Researcher: An arginine stands out on one strand of this site, a positive charge beside a patch of valines and isoleucines. It belongs to the target, a DUF2147 domain-containing protein from Gammaproteobacteria.

The target sequence is: MKFKFIGAVALLLGLINPLNAMPFDPLIGTWKVIDDRTGYYISDIVIRKNSKTGQYSAVVTKNYPLPGAPVAETCTKCRGVLKNQPIFGMETLRGLVADSNHQQFTKGVWINTQDGQVYNVDARINASKDQLKVQGKSKSSNTMSNMTWKKL

The starting design, a 94-residue minibinder, is: NGETKEEKKQRIMKYLFKEIRELEKLDEKDMKKEARKLAKEVLRDELGIKDEAEIERRATTMVVVVKAEIDEGPLEDEAIADIIQIVFPELVQD

Predicted structure:
Amino acid sequence: MKFKFIGAVALLLGLINPLNAMPFDPLIGTWKVIDDRTGYYISDIVIRKNSKTGQYSAVVTKNYPLPGAPVAETCTKCRGVLKNQPIFGMETLRGLVADSNHQQFTKGVWINTQDGQVYNVDARINASKDQLKVQGKSKSSNTMSNMTWKKL
Amino acid sequence: NGETKEEKKQRIMKYLFKEIRELEKLDEKDMKKEARKLAKEVLRDELGIKDEAEIERRATTMVVVVKAEIDEGPLEDEAIADIIQIVFPELVQD
């Protein structure tokens, strides 16, 4: 069994003050997902990055009700292994990657729990780094989904 | 009483690294309970957050993100740093 050098590397970086050396990525954090067509809130998500692949993913931390309905607890319209699974903690974004300037993000796979469809998404971030404009095209239909994600 | 703003941030960061790594040792039920408790403690006692709705929201985020990272495999320092940036952005942003 090999001992873990990662802890030792972190301690050495601590000598250089690791708080100042931690990479700041404006995409990492909690975002409110807004449907541009209606202005309604869909969910709050937490975006995180796999440092080995450079891919962003997101999990749901809050789900919002459709007008006149209770908050859905499960994804009844999802397909496959996600059908009827809890929405809280569900991975609704995967595979998103940044361009070289960290201004545009592509190749994302997004699941809309309200319609159960899977979308290919691209996004661009605004100058102040607190809004993403996200454009999705359904993999299974000609449906388009435009969203604004606002950082909390 | 003479603690600078930067010294406080470093003390809280060191504490969080230690405590988040200890969460990995717990079963899921206890991990979720302790993650929520840890987040509320830091938010209230160290960061001075008074808004109970914000405290609850960020504590819920802590539970979700810690679980998501543990499900990916052993917690690496990069994962812990990401958890901290997500739940306590004040510690890594100006």
């Amino acid at each position: 069994m090999k001992f873990k050098f990662i802890g030792a590397v972190a301690l050495l970086l601590g000598l250089i003050n690791p708080l100042n050396a931690m990479p700041f990525d404006p995409l990492i954090g909690t975002w409110k997902v807004i449907d541009d067509r209606t202005g309604y809130y869909i969910s709050d998500i937490v975006i995180r990055k796999n440092s080995k692949t450079g891919q962003y993913s997101a999990v749901v931390t809050k789900n919002y009700p459709l007008p006149g309905a209770p908050v859905a607890e499960t994804c009844t319209k999802c397909r496959g292994v996600l059908k009827n699974q809890p929405i809280f903690g569900m991975e609704t974004l995967r595979g998103l990657v940044a361009d070289s300037n960290h201004q545009q993000f592509t190749k994302g796979v997004w699941i809309n729990t309200q319609d159960g469809q899977v979308y290919n998404v691209d996004a661009r971030i605004n100058a102040s780094k607190d809004q993403l404009k996200v454009q999705g095209k359904s993999k299974s239909s000609n449906t388009m989904s435009n969203m604004t994600w606002k950082k909390l | 009483n003479g603690e600078t703003k930067e010294e406080k941030k470093q003390r809280i960061m060191k504490y969080l690294f230690k405590e988040i790594r200890e969460l990995e040792k717990l079963d899921e039920k206890d991990m979720k309970k302790e993650a929520r408790k840890l987040a509320k403690e830091v938010l209230r006692d160290e960061l001075g957050i008074k808004d109970e709705a914000e405290i609850e929201r960020r504590a819920t985020t802590m539970v979700v993100v810690v679980k998501a990272e543990i499900d990916e495999g052993p917690l690496e320092d990069e994962a812990i740093a990401d958890i901290i940036q997500i739940v306590f952005p004040e510690l890594v942003q100006d």

What evidence do we have for each mutation?

Modeller: Every effect comes from a computer model's assessment of the interface, so structures and outcomes alike are computed rather than measured. Each variant is compared with the template, meaning the best design so far.

Researcher: Gln10, in the binder's first helix, rests against target Leu19. Would Q10V be a stronger or a weaker candidate?

Modeller: Neither; predicted binding seems equivalent. Valine makes no lasting contact, and binder Met13 also leaves Leu19, suggesting that these contacts contribute little.

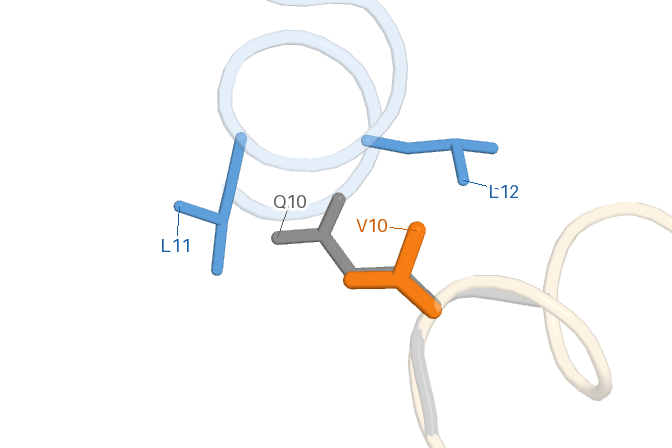
Q10V is shown near target Leu11 and Leu12, with the old binder laid onto the new pose, the old side chain gray, the new one orange and target residues blue. These views use one predicted model apiece and draw its polar contacts as dashes; only those that persist from model to model count as bonds in the text.

Researcher: Binder Ala68, in helix 3, hydrogen-bonds through its backbone to target Arg48. Would A68D bind any differently?

Modeller: Yes, more weakly in the prediction, with no reliable bound pose. An acid near arginine sounds attractive, but there may be too little room or water here for a carboxylate.

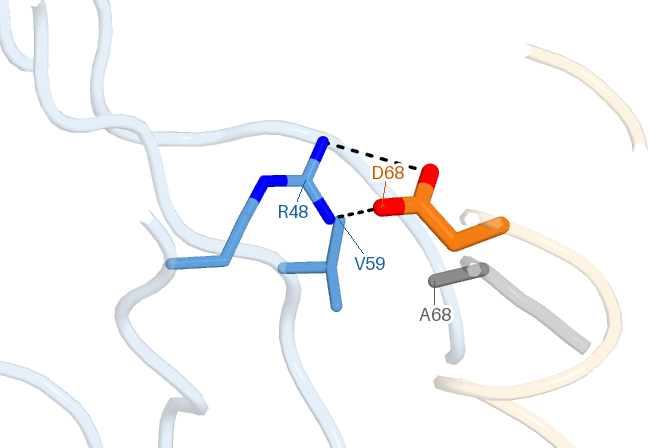
A68D is shown with target Arg48 and Val59.

Researcher: Binder Lys9 in helix 1 has no steady contact, while Val64, a turn from Ala68, sits against target Val59, Thr61 and Phe88. Would I regret ordering K9L+V64Q+A68Q?

Modeller: Probably; predicted binding gets far worse, and the binder's placement is uncertain. Two longer, polar side chains may disrupt a close, largely hydrophobic fit, though no single mutation can be blamed.

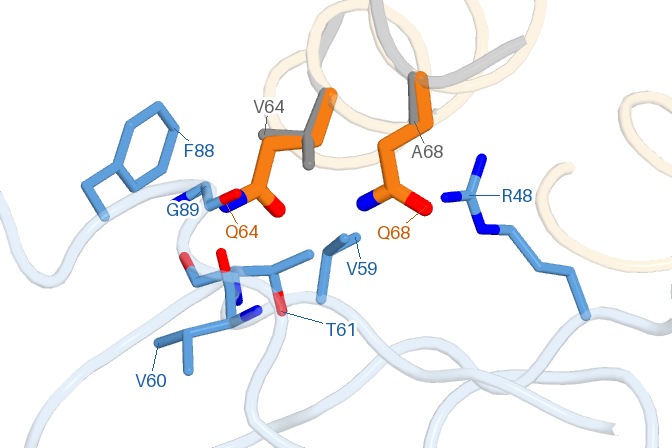
V64Q and A68Q are laid onto the earlier pose beside target Arg48, Val59, Thr61 and Phe88.

Researcher: Binder Met13 touches target Leu19 and Met22, and loop residue Glu76 has no steady partner. Gln85 in helix 4 lies against target Phe24 and Ile28 and hydrogen-bonds to the Asp25 backbone. Explain briefly how M13V+E76F+Q85N changes binding.

Modeller: It erodes modelled binding, and no dependable pose emerges. Losing the glutamine's contacts is one possible cause, but this variant cannot separate the mutations.

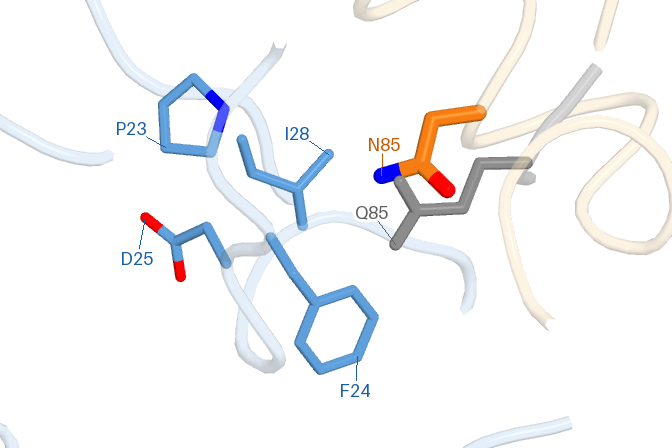
Q85N is shown with target Pro23, Phe24, Asp25 and Ile28.

Researcher: Q10D+M13W+E69D changes both helix 1 residues touching target Leu19, plus the helix 3 glutamate that forms a salt bridge with target Arg48. Does it outperform the template?

Modeller: No, they are predicted to perform alike. The pose shifts, and Asp69 keeps the bridge. Binder positions 10 and 13 disengage, Ala68 loses its hydrogen bond, and Ala81 leaves target Met22, so those contacts appear dispensable in this pose.

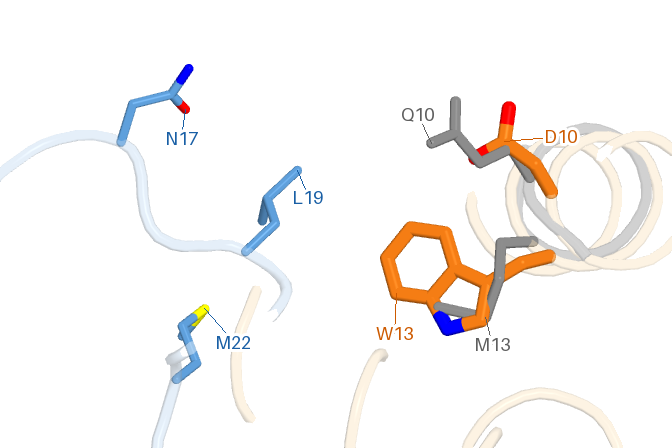
M13W and Q10D are shown with target Asn17, Leu19 and Met22.

Researcher: Take Q85N alone, at the binder glutamine that reaches target Phe24, Asp25 and Ile28. Is it a stronger or a weaker candidate?

Modeller: Weaker, the prediction suggests, and the binder has no settled placement. Asparagine keeps the amide but is one carbon shorter, so glutamine's reach probably lets it pack and hydrogen-bond at once.

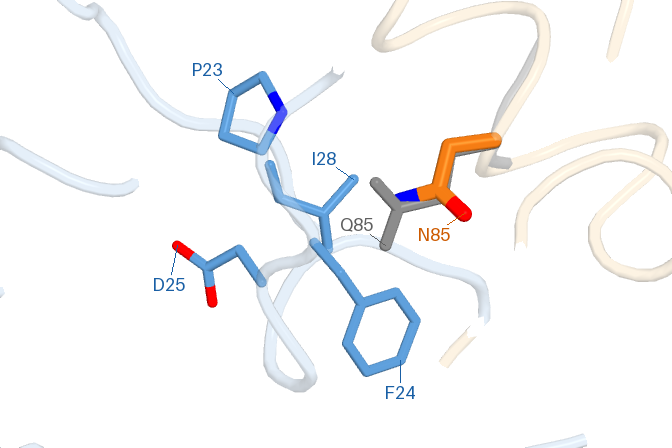
Q85N is laid onto the earlier pose beside target Pro23, Phe24, Asp25 and Ile28.

Researcher: Gln93, in the binder's tail, leans on target Phe24. Would Q93K bind any differently?

Modeller: No, essentially no differently in the model. Lysine only grazes Phe24, which suggests that this tail contact carries little weight.

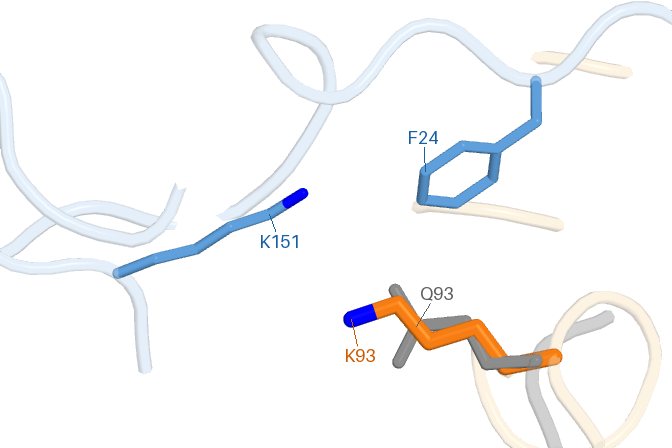
Q93K is shown with target Phe24 and Lys151.

Researcher: Next door, binder Val92 just brushes target Met22 and Phe24. Is V92M something I'd regret ordering?

Modeller: Not really; expected binding is unchanged. Methionine only skims Met22, apparently adding no useful packing. A salt bridge appears between binder Glu76 and target Lys52, without a net gain.

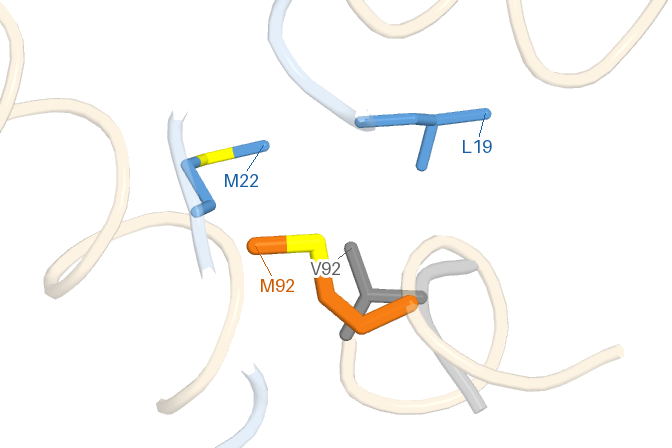
V92M is shown with target Leu19 and Met22.

Researcher: In binder helix 3, Val65 lightly touches target Val46, and Glu72 pairs with target Arg48 while lying near the like-charged target Glu91. Asp77 in helix 4 has no stable contact. How does V65L+E72A+D77P change binding?

Modeller: It sharply erodes predicted binding, leaving no trustworthy pose. Leucine could crowd the interface, alanine removes a salt bridge, and proline restricts the backbone, but their shares are unknown.

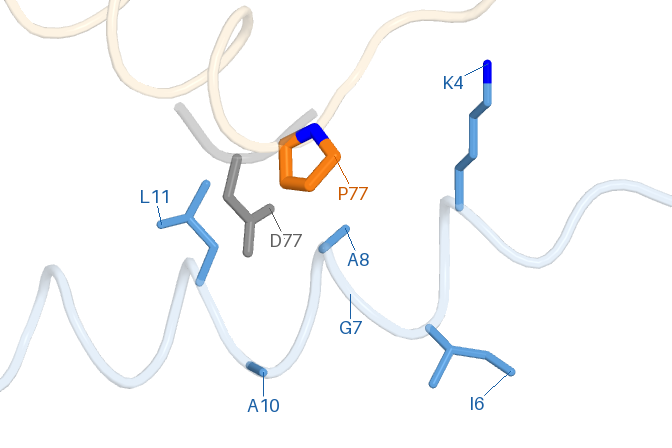
D77P is shown with target Lys4, Ile6, Gly7, Ala8, Ala10 and Leu11.

Researcher: Also in helix 3, binder Thr60 rests on target Phe88 and Ile70 has no steady partner. Asp82 in helix 4 grazes target Ile28 and Lys49. Does T60E+I70V+D82N outperform the template?

Modeller: No, computed binding is similar, so the starting design remains the template. In a shifted pose, Asn82 hydrogen-bonds to the Lys49 backbone and binder Met13 meets target Pro18. However, Glu60 hardly reaches Phe88, binder Val64 leaves target Thr61, and Val70 stays unengaged. Gains and losses may cancel.

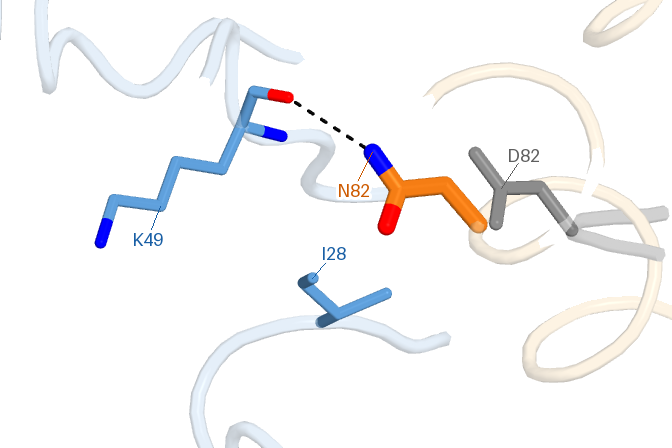
D82N is shown with target Ile28 and Lys49.

Researcher: The binder's own Thr61, in helix 3, makes only glancing contact with target Thr30, Val46 and Thr61. Would T61D be stronger or weaker?

Modeller: Much stronger, by the prediction, and it becomes the template. Asp61 hydrogen-bonds to Thr30 and settles against Val46. Elsewhere, binder Arg57 meets target Leu152, binder Glu76 pairs with target Lys52, and binder Asp82 bonds to the target's Lys49 backbone. A carboxylate is a good hydrogen-bond acceptor, and anchoring it at Thr30 may seat the whole interface better.

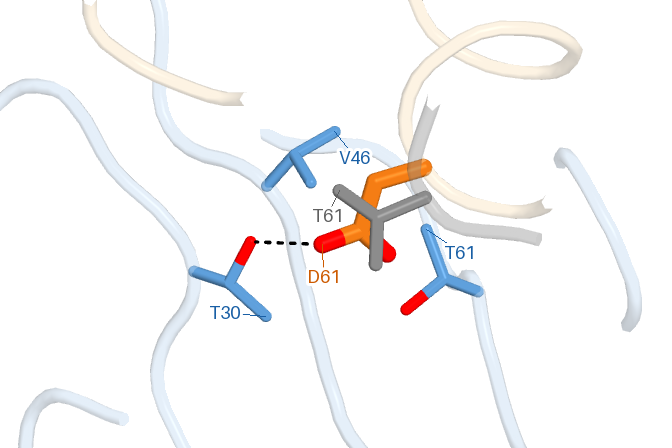
T61D is shown with target Thr30, Val46 and Thr61.

Researcher: Binder Glu76 now bridges from its loop to target Lys52. Would E76G bind any differently from this template?

Modeller: Yes, it is predicted to bind more weakly. Glycine holds no contact, and the pose moves. The lost charge pair, a floppier loop or both could be responsible.

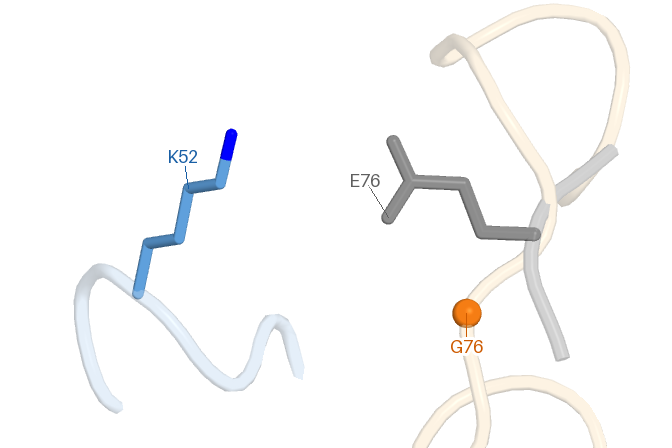
E76G is shown with target Lys52.

Researcher: Pro74, in the same binder loop, has no lasting target contact. Would I regret ordering P74Y?

Modeller: No, it improves predicted binding and joins T61D in the template. Tyrosine only brushes target Lys52, so the contacts don't explain the gain.

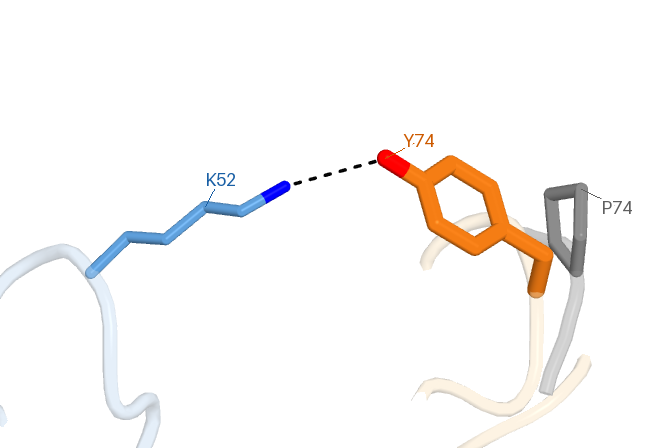
P74Y is shown with target Lys52.

Researcher: Asp94, at the tip of the binder's tail, also lacks a steady partner. What does D94E do?

Modeller: It leaves modelled binding as is, and is not kept. Glutamate carries the same charge and finds no partner either.

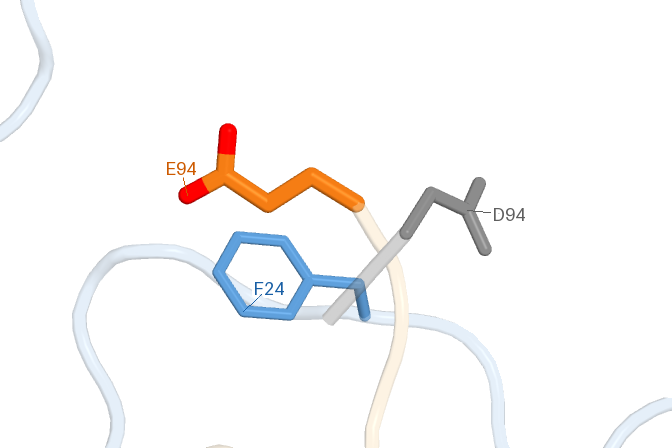
D94E is shown near target Phe24, with the old binder laid onto the new pose.

Researcher: Binder Glu78, in helix 4, lies against target Ser51. Does E78G outperform the template?

Modeller: No, they perform alike in the prediction, and the template stands. The contact disappears, so it was probably contributing little.

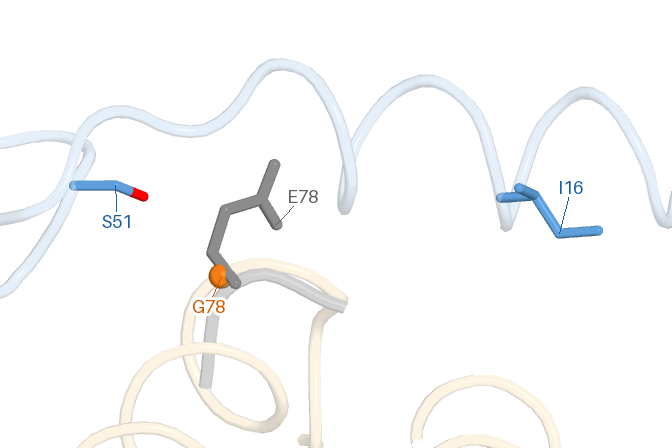
E78G is shown with target Ile16 and Ser51.

Researcher: Binder Asp61 bonds to target Thr30, and both it and Val65 press on target Val46. Ile86 in helix 4 fits against target Ile28, Gly29 and Val46. Is D61E+V65K+I86F a stronger or a weaker candidate?

Modeller: Far weaker, it seems from the model, with no convincing pose. Every replacement is larger, and one brings a new charge to a hydrophobic contact. Crowding around Val46 is plausible, though the individual effects are unresolved.

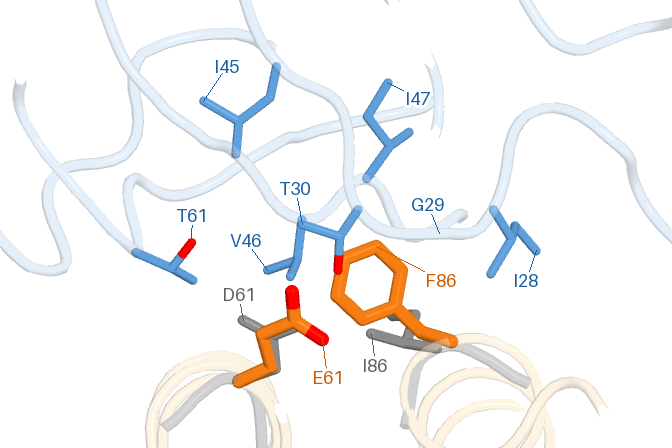
I86F and D61E are laid onto the earlier pose beside target Ile28, Gly29, Thr30 and Val46.

Researcher: Binder Glu72 pairs with target Arg48, Asp82 contacts target Ile28 and the Lys49 backbone, and Gln93 touches target Phe24. Would E72R+D82M+Q93K bind any differently?

Modeller: Yes, more weakly, as modelled. Arg72 lies against target Asn50 and the like-charged Arg48. Met82 touches target Ile28, Arg48 and Lys49 without the hydrogen bond, and Lys93 stays on Phe24. Binder Ala68 and Glu78 gain hydrogen bonds to target Arg48 and Ser51, but binder Gln85 loses one to the target's Ile28 backbone. The lost bonds to the target backbone may outweigh the gains.

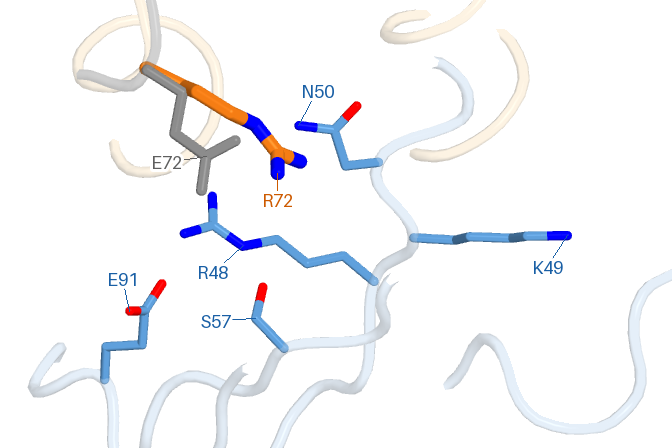
E72R is shown with target Arg48, Lys49, Asn50, Ser57 and Glu91.

Researcher: E72R+A81F+D94E replaces that same partner of target Arg48, along with the helix 4 alanine on target Met22 and the unengaged tail aspartate. Does it outperform the template?

Modeller: Yes, it is predicted to, and all three mutations are kept. Arg72 again lies against Arg48 and Asn50, but now hydrogen-bonds to target Ser57. Phe81 rests on Met22, and Glu94 takes over from binder Gln93 on target Phe24. An aromatic ring suits methionine, and the new bond may offset the repulsion between arginines. Credit remains uncertain, since D94E alone is neutral, E72R also appears in a weaker variant, and A81F is never isolated.

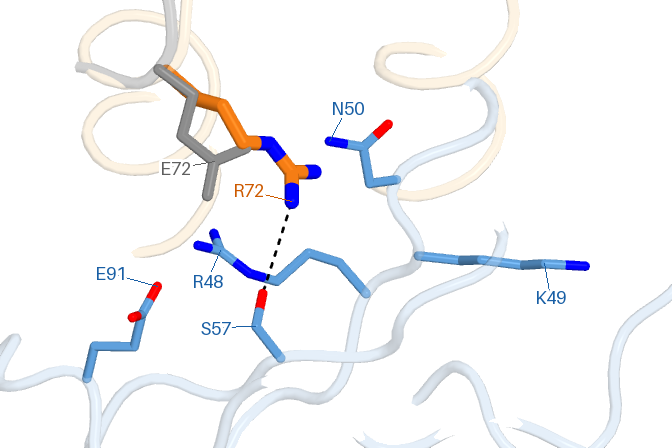
E72R is shown among target Arg48, Lys49, Asn50, Ser57 and Glu91.

Researcher: Which design comes out best overall?

Modeller: The one carrying T61D+E72R+P74Y+A81F+D94E. Its predicted binding is far better than the starting design's, and its interface is modelled with confidence.

Its sequence is: NGETKEEKKQRIMKYLFKEIRELEKLDEKDMKKEARKLAKEVLRDELGIKDEAEIERRATDMVVVVKAEIDRGYLEDEAIFDIIQIVFPELVQE

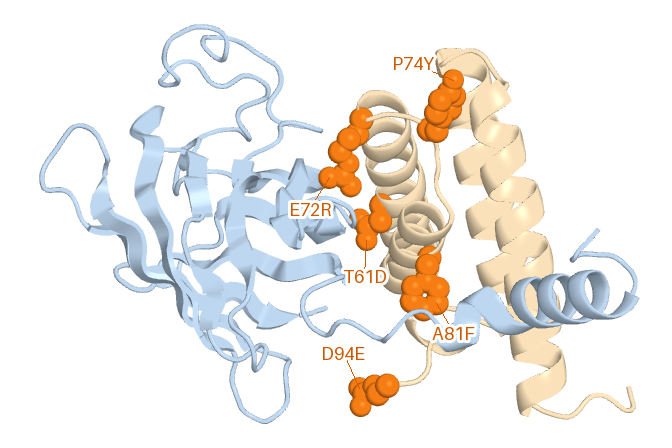
The whole final complex is shown with the target pale blue, the binder pale orange and side chains that differ from the start as orange spheres.

Researcher: So what does this target want from a binder?

Modeller: The predictions favor an interface carried by helices 3 and 4. The clearest evidence supports aspartate at binder position 61, bonding to target Thr30, and glutamine at 85, reaching the target backbone at Asp25 and Ile28. In the connecting loop, they favor glutamate at 76 opposite target Lys52 and, for unclear reasons, tyrosine at 74.

Compact hydrophobic side chains seem to suit the centre, where binder Val64, Val65, Ala68 and Ile86 cover target Ile28, Val46, Val59 and Phe88, although most of that evidence comes from combined mutations. The best design also keeps an acid at 69 for target Arg48, and Asp82 for the target's Lys49 backbone. Binder Arg72, Phe81 and Glu94 are favored only as a set.

Binder positions 10, 78, 92 and 93 appear tolerant. The predictions argue against shortening Gln85, replacing Glu76 with glycine, putting an acid at 68, or bringing bulky or polar side chains into the hydrophobic centre.